# Mutating a nanobody against a Ruminococcus WXG100 protein

The target is a WXG100 family type VII secretion target from Ruminococcus.

Target sequence: MSEHTIRAQTEHPEEAILAFSKELGEYVDTMSRLFLQLKQEHANMHDFWRGEQYDRFSAFLDATVADAVKQLKLLHAMEGDLARKAKLLREAQRQ

Starting nanobody, numbered sequentially rather than by an antibody scheme: QVQLQESGGGLVQAGGSLRLSCAASGNTSGIRTMGWYRQAPGKEREFVAGIFRSDTRYADSVKGRFTISRDNAKNTVYLQMNSLKPEDTAVYYCAAGELAFIFDYWGQGTQVTVSS

The predicted pose of the binder on its target:
Amino acid sequence: MSEHTIRAQTEHPEEAILAFSKELGEYVDTMSRLFLQLKQEHANMHDFWRGEQYDRFSAFLDATVADAVKQLKLLHAMEGDLARKAKLLREAQRQ
Amino acid sequence: QVQLQESGGGLVQAGGSLRLSCAASGNTSGIRTMGWYRQAPGKEREFVAGIFRSDTRYADSVKGRFTISRDNAKNTVYLQMNSLKPEDTAVYYCAAGELAFIFDYWGQGTQVTVSS
């Protein structure tokens, strides 16, 4: 009885998928802007910070941002896939 | 695969205006941002303007003279260039990307020449 009652409330999967897709897109947008800001602030430091430590940090930051961009593109693709899945589920429910 | 096609380049006198257009085609569903870069002879390619939703950004050298706009329904970006100077002479490249203000796709470029 309690197991059945708990499970009976899962009824709008396409709405939940769309909500998650929207949150994921907002996350991707926010993270992209923050990495660009980090790169810009680092570049601005070159006016008064030079030498081997700066160069090593630049190489590390470039690699870190490149990896982050790669992951953010995968999340962006997932956002699109989720939106398409929600559309298909909605169409199936109209049949 | 995304293809970008620029149009609207040409020769114009200093103080004049020109409007560039760029249409995106192919698999455009993932494009979040579009923009413009330029490259003058002997110089590195430089950012000119970019647009993501209502957020627009400009290089300092073009602020107040250039305006970027976008027609999302047509996947087309525009660059209105006013008060043109000889220093604006360059090949202008359309750019597009899957993340805000990060550009992955490039057009072939259109020449803009500003004569004095």

All structures and binding outcomes here are computed predictions, not measurements.

1. The first variant combines D55G in CDR2 with L99D in CDR3. In the parent, our starting nanobody, Asp55 only grazes target Arg33, while Leu99 rests against target Val69, Leu72 and Lys73. Under these mutations, the interface is predicted to weaken. The variant has no reliable placement on the target. A carboxylate probably suits that largely nonpolar patch poorly, though the glycine may also contribute.

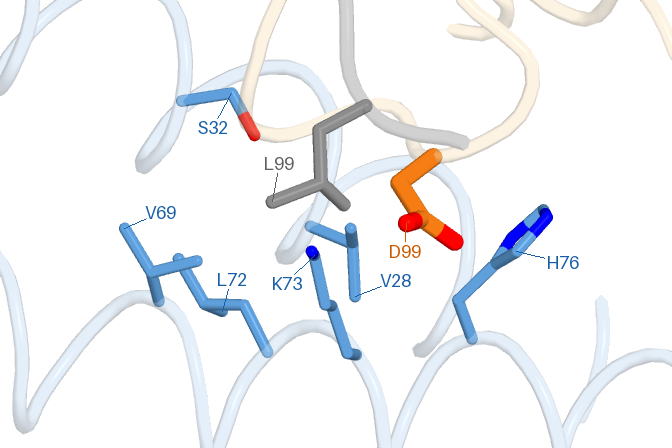
L99D beside target Val69, Leu72 and Lys73, with the old side chain gray, the new one orange and target residues blue. In every panel, a dashed line is a polar contact in that particular model; some don't hold up in repeat predictions, and the text doesn't count them.

2. R32Y and R53Y replace two binder arginines that form salt bridges to target Asp29. Arg32, in CDR1, also pairs with target Glu79 and both hydrogen-bonds to and leans on target His76. Once the tyrosines are introduced, the nanobody is expected to bind more weakly. Its position becomes uncertain, plausibly because neutral rings cannot replace the charge pairing, but we cannot tell which arginine matters more.

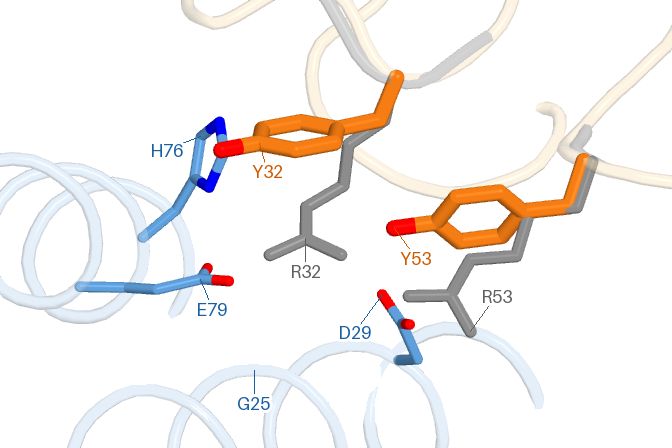
R32Y and R53Y laid onto the parent's pose, near target Asp29, His76 and Glu79.

3. L99F alone puts an aromatic ring where the binder's leucine meets target Val69, Leu72 and Lys73. The predicted effect on binding is unfavorable. No dependable complex emerges. Since phenylalanine is also hydrophobic, the likely problem is shape: a broad, rigid ring may not fit against this stretch of helix.

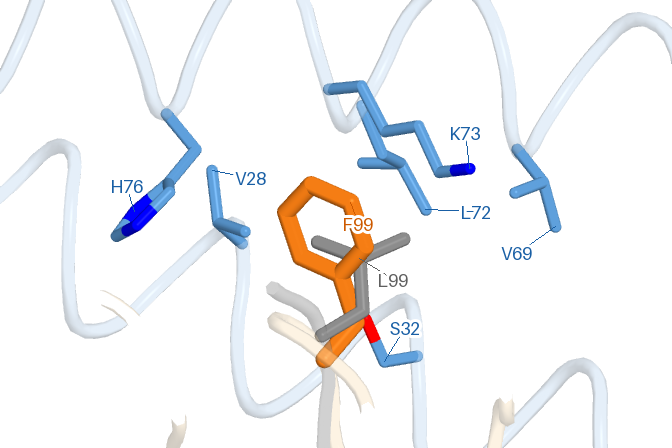
L99F with target Val69, Leu72, Lys73 and His76.

4. D55Y and L99Y place tyrosines at the binder's glancing contact with target Arg33 and at its contact with target Val69, Leu72 and Lys73. In this variant, modelled binding is weaker than in the parent. The new contacts cannot be assigned with confidence. The result fits a dislike of rings at position 99, although D55Y could share the blame.

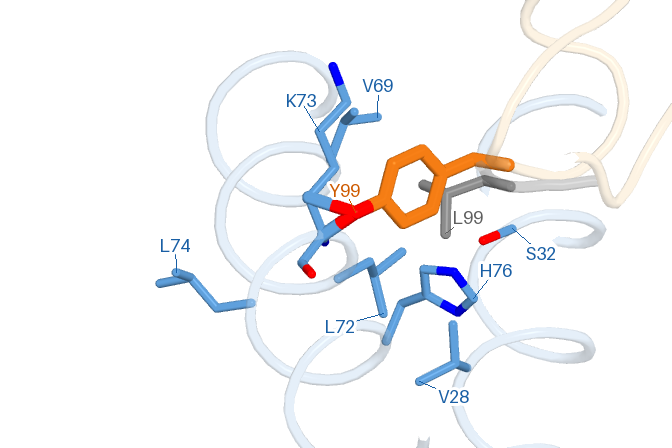
L99Y among target Val69, Leu72, Lys73 and His76.

5. F52R replaces a CDR2 phenylalanine that lies against target Asp29. By prediction, this is probably a neutral change, and the parent is kept. The binder's new Arg52 does form a salt bridge with Asp29. Perhaps that only repays the lost packing and the cost of taking water away from two charges.

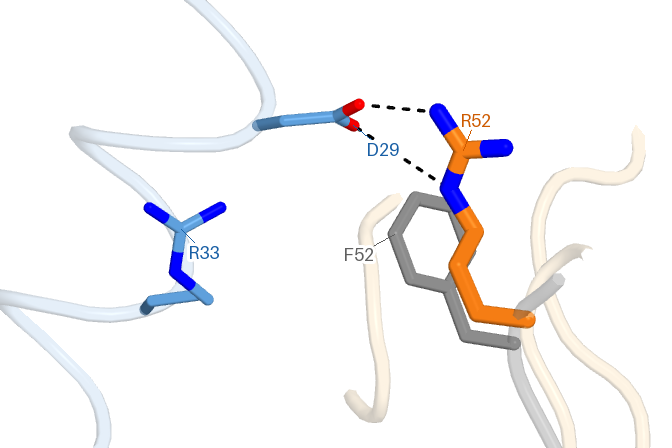
F52R beside target Asp29 and Arg33.

6. L99H and I102W alter two aliphatic CDR3 residues: Leu99, on the patch around target Leu72, and Ile102, which touches target Leu36. With this pair, the computed interface becomes weaker. The nanobody finds no convincing orientation. Two rings, one polar and the other very bulky, may be hard to seat against the target's helices.

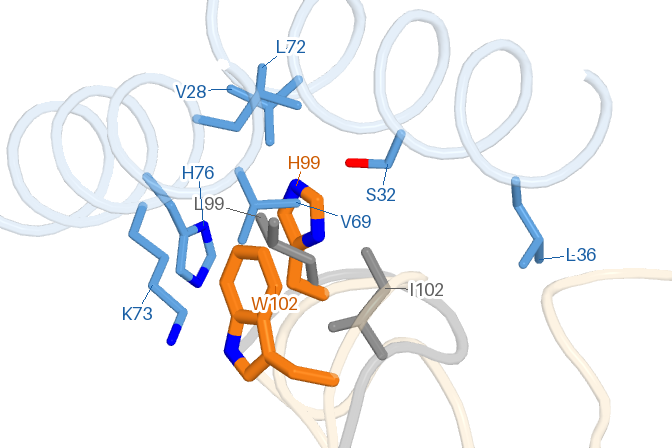
L99H and I102W with target Leu36, Val69, Leu72 and Lys73.

7. L99K and I102Q change the same binder positions, which face target Leu72 and Leu36 respectively, to flexible polar residues. Once both are in place, the nanobody becomes a weaker binder in the prediction. There is no trustworthy pose to inspect. Hydrophobic contact is presumably lost, and the new lysine could also be repelled by target Lys73.

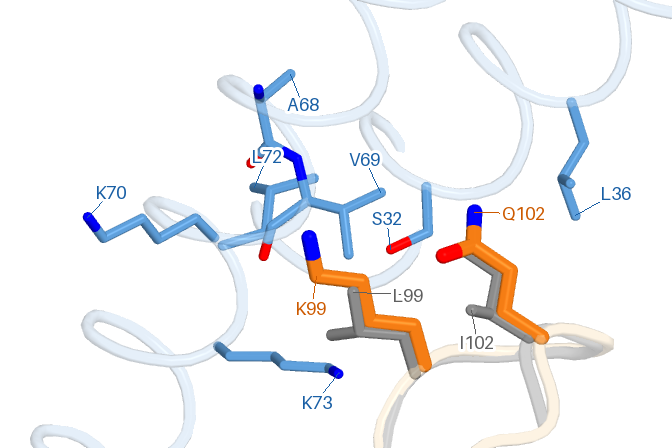
L99K and I102Q laid onto the parent's pose, near target Leu36, Val69, Leu72 and Lys73.

8. R32W replaces the binder arginine that engages target Asp29, His76 and Glu79, while I102L moves the branch point of the side chain on target Leu36. The expected effect on binding is unfavorable. The complex is poorly defined. Losing the salt bridges seems the likelier cause, but even a conservative change like I102L cannot be cleared without a separate test.

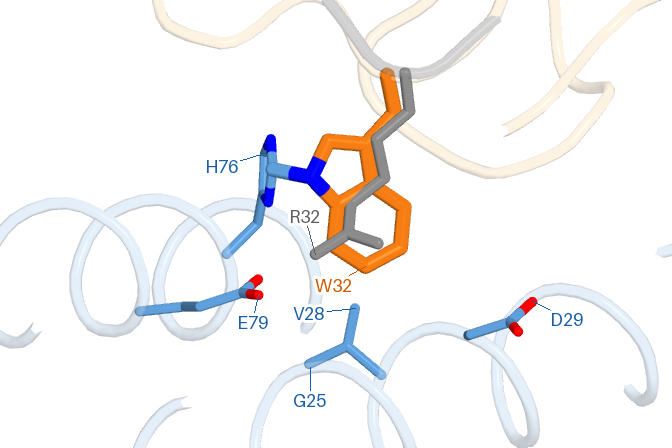
R32W with target Asp29, His76 and Glu79.

9. F52V shrinks the CDR2 side chain that rests on target Asp29. In this variant, predicted binding is stronger than in the parent, and F52V is carried forward. Val52 only brushes target Asp29 and Arg33. Elsewhere, binder Glu98 gains a backbone hydrogen bond with target His76, while binder Arg32 stops packing against that histidine. The benefit may be indirect, with a small residue letting the loops settle in a way that phenylalanine and arginine do not.

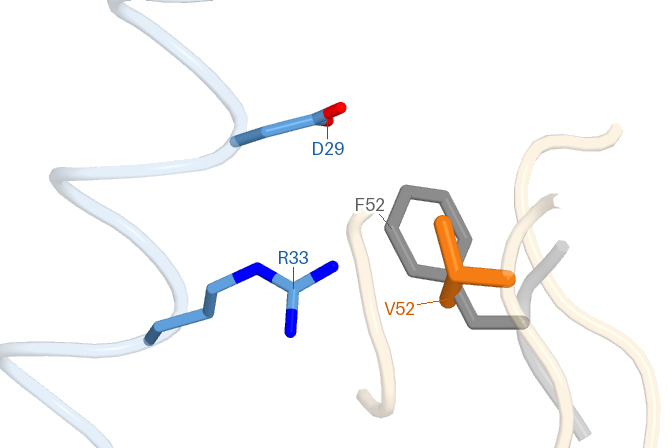
F52V beside target Asp29 and Arg33.

10. L99M and A100T change neighbors in CDR3. Leu99 sits on target Val69, Leu72 and Lys73, and Ala100 just reaches target Asp29, Ser32, Arg33 and Leu36. The prediction is that this is probably a better binder, and it becomes the parent. Met99 lies along target Leu72, Lys73 and His76, while Thr100 hydrogen-bonds to target Asp29 and packs against it and Arg33. Binder Phe47 gains contact with target Leu36 and Gln40, and binder Arg57 with Leu36. In CDR1, Gly30 loses its backbone hydrogen bond to target His76, and Arg32 loses its bridge to target Glu79 and its packing against Asp29. The whole nanobody seems to shift, trading some polar contacts for broader packing.

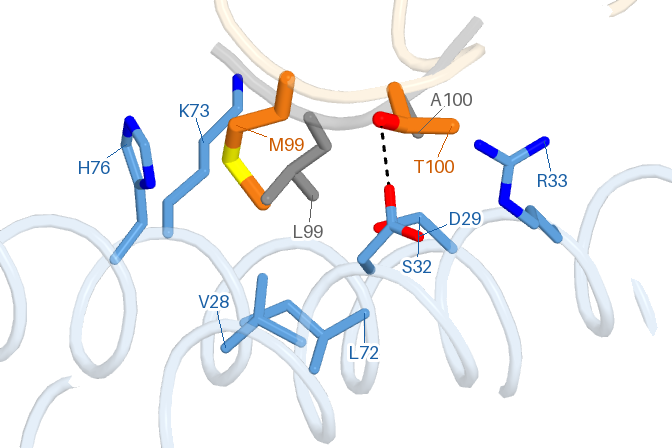
L99M and A100T with target Asp29, Arg33, Leu72, Lys73 and His76.

11. T100A reverts the binder threonine that contacts target Asp29 and Arg33, leaving Met99 in place. Under this mutation, the modelled interface is neither stronger nor weaker, so Thr100 stays. Alanine loses the hydrogen bond but still touches Arg33. That bond apparently adds little, which points to methionine as the main source of the preceding gain.

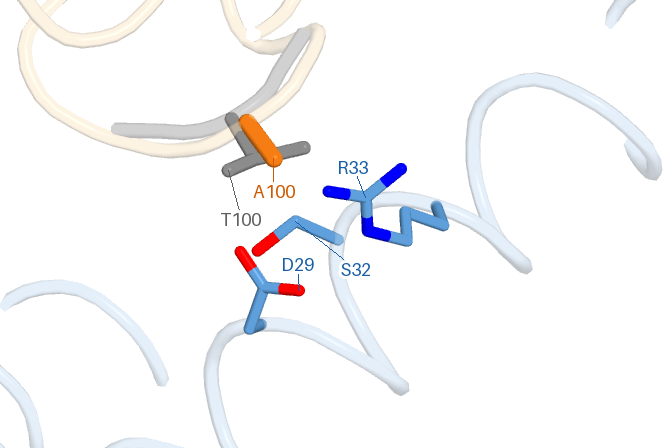
T100A beside target Asp29, Ser32 and Arg33.

12. M99F puts a ring in place of the binder methionine spanning target Leu72, Lys73 and His76. Once it is introduced, the nanobody is predicted to bind far more weakly. As with L99F, no clear binding mode remains. The patch seems to accept a flexible aliphatic chain much more readily than a flat ring.

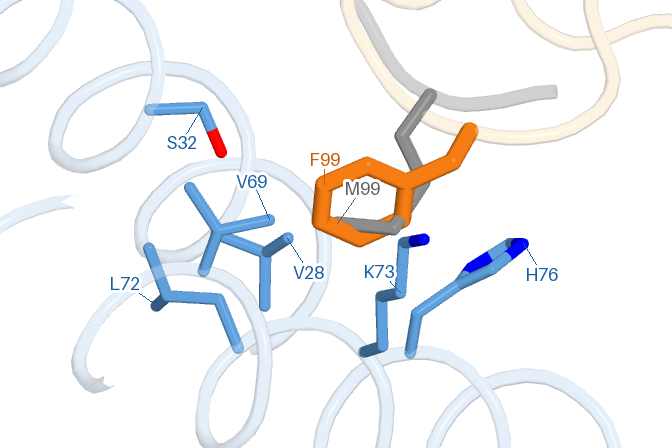
M99F with target Val69, Leu72, Lys73 and His76.

13. I31V trims a CDR1 residue with no persistent target contact. R57V replaces a CDR2 arginine that touches target Leu36 and lies close to target Arg33. The computed effect on binding is favorable, and both mutations pass into the parent. Val57 keeps the Leu36 contact, and Val31 still makes no lasting one. Relief of repulsion between the two arginines is the natural explanation, although an indirect effect of I31V remains possible.

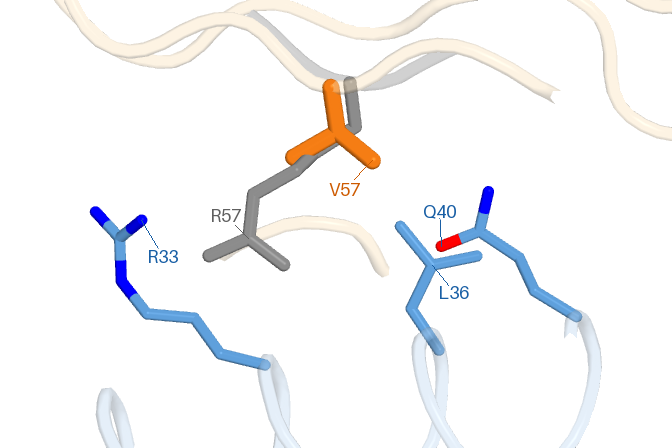
R57V with target Arg33, Leu36 and Gln40.

14. D55H replaces a CDR2 aspartate that, in the present parent, packs against target Arg33 and forms a salt bridge with it. In this variant, the association is predicted to be far weaker than in the parent. His55 makes no consistent contact, and binder Arg32 is no longer close to Arg33. Easing that like-charge approach apparently cannot offset the lost bridge, so a contact that was marginal at the start now looks important.

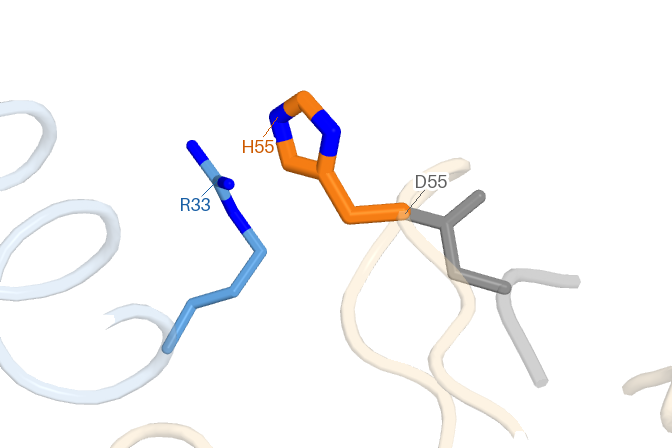
D55H beside target Arg33.

15. F101R and I102L both lie in CDR3, where Phe101 covers target Arg33 and Leu36, and Ile102 now sits against target Ser32 and Val69. As modelled, this is probably a much worse binder. It cannot be placed with confidence. Arginine would replace a nonpolar ring with a positive charge beside Arg33, a plausible cause, but I102L appears in both this variant and variant 8 and may carry its own cost.

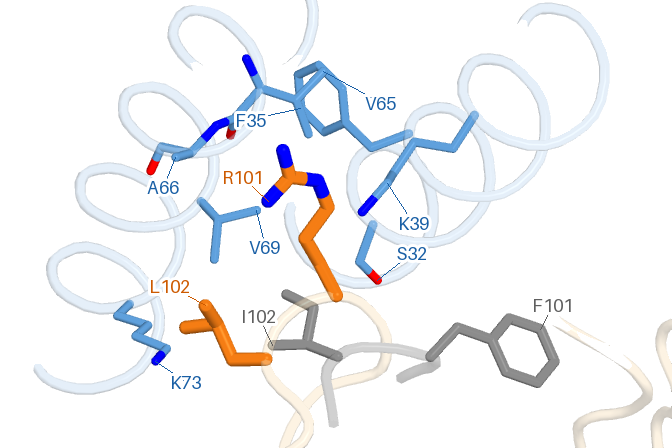
F101R and I102L laid onto the parent's pose, near target Ser32, Phe35, Lys39 and Val69.

16. T100I and D104S alter two polar CDR3 residues. Thr100 hydrogen-bonds to target Asp29, packs against it and Arg33, and has a backbone hydrogen bond with target Ser32. Asp104 pairs with target Lys73. Under these mutations, the interface is expected to become far weaker. Ile100 keeps only the packing against Asp29, and Ser104 scarcely reaches Lys73. Binder Ile102 picks up target Leu72, but binder Val57 leaves target Leu36, and binder Arg32 moves away from Arg33. Since alanine is tolerated at 100, I suspect the lost salt bridge, though isoleucine's bulk could also matter.

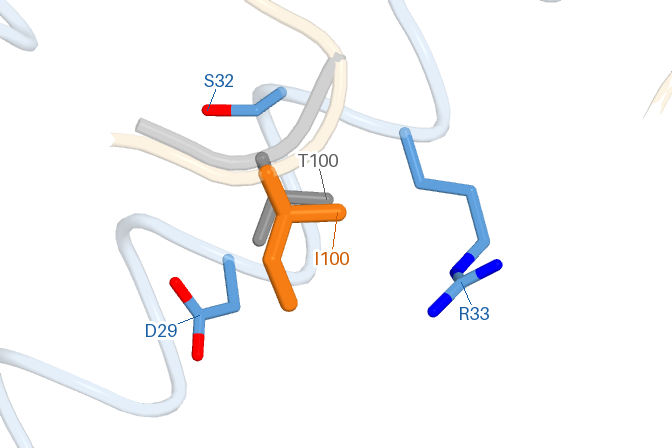
T100I beside target Asp29, Ser32 and Arg33.

17. R32Y removes the binder arginine that now bridges to target Asp29 while lying near target Arg33. A59V enlarges a CDR2 residue that skims target Gln40. Once both are introduced, computed binding is weaker. Tyr32 has no stable partner, Val59 still only skims Gln40, and binder Val57 loses target Leu36. The bridge to Asp29 is probably worth more than the nearby repulsion costs.

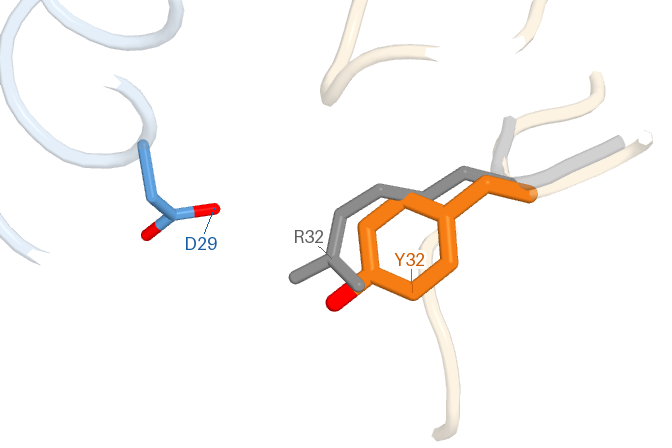
R32Y beside target Asp29.

18. R32Q and T100S change two binder residues that meet target Asp29, through a salt bridge and a hydrogen bond respectively. Their predicted effect is unfavorable. Gln32 holds no regular contact, while Ser100 keeps the hydrogen bonds with target Asp29 and Ser32 but loses threonine's packing. Given the neutral result for T100A, the missing charge at 32 is the likelier cause.

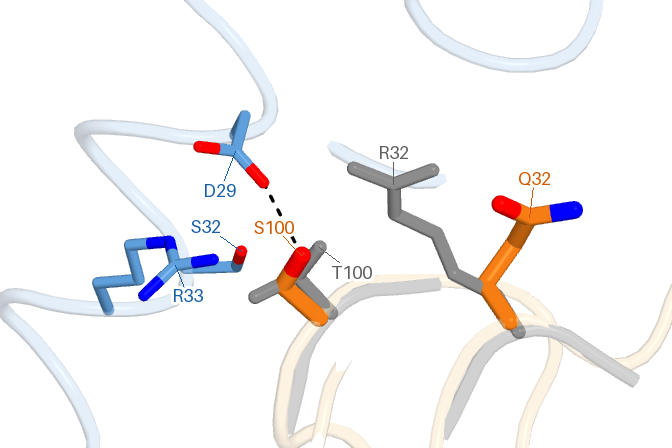
T100S and R32Q with target Asp29, Ser32 and Arg33.

19. M99L restores the original leucine where binder Met99 lies across target Leu72, Lys73 and His76. In this variant, modelled binding is weaker than in the parent, so methionine stays. Leucine touches the same residues and target Val28 as well, so the contacts do not explain the loss. The result does agree with the earlier inference that methionine is preferred here.

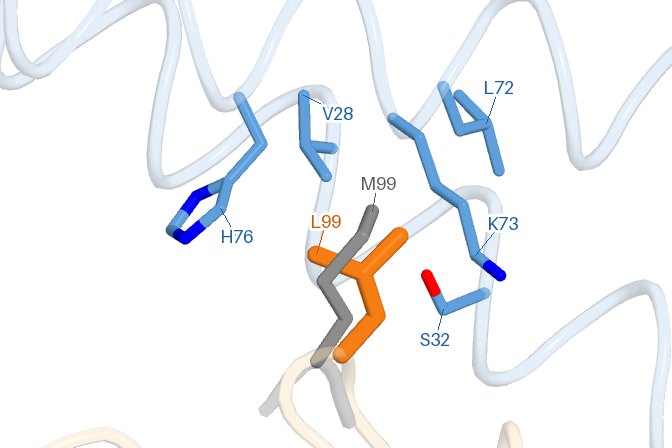
M99L with target Val28, Leu72, Lys73 and His76.

The best design overall is variant 13, carrying I31V, F52V, R57V, L99M and A100T. It is predicted to bind far better than the starting nanobody, though confidence in its modelled interface is only moderate.

Final sequence: QVQLQESGGGLVQAGGSLRLSCAASGNTSGVRTMGWYRQAPGKEREFVAGIVRSDTVYADSVKGRFTISRDNAKNTVYLQMNSLKPEDTAVYYCAAGEMTFIFDYWGQGTQVTVSS

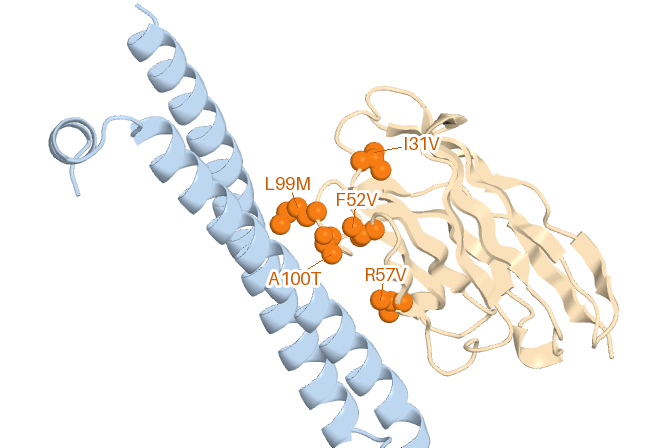
The final complex, with the target pale blue, the binder pale orange and side chains that differ from the start as orange spheres.

Against this target, the predictions favor a binder that lays nonpolar CDR3 side chains along the helices. Methionine does best at binder position 99, against target Leu72, Lys73 and His76. Beside it, Phe101 covers target Arg33 and Leu36, and Ile102 meets target Ser32 and Val69, though neither is tested alone. Binder Phe47 and Val57 extend the packing around target Leu36. Small side chains suit two other binder positions: valine at 52, and threonine or alanine at 100.

Around this packing, the predictions favor keeping the salt bridges from binder Arg32, Asp55 and Asp104 to target Asp29, Arg33 and Lys73 respectively, with the cleanest evidence for Asp55. They disfavor phenylalanine at 99 and, on the less direct evidence of paired mutations, other rings or charges there, departures from isoleucine at 102, and positive charge at 57 or 101, close to target Arg33.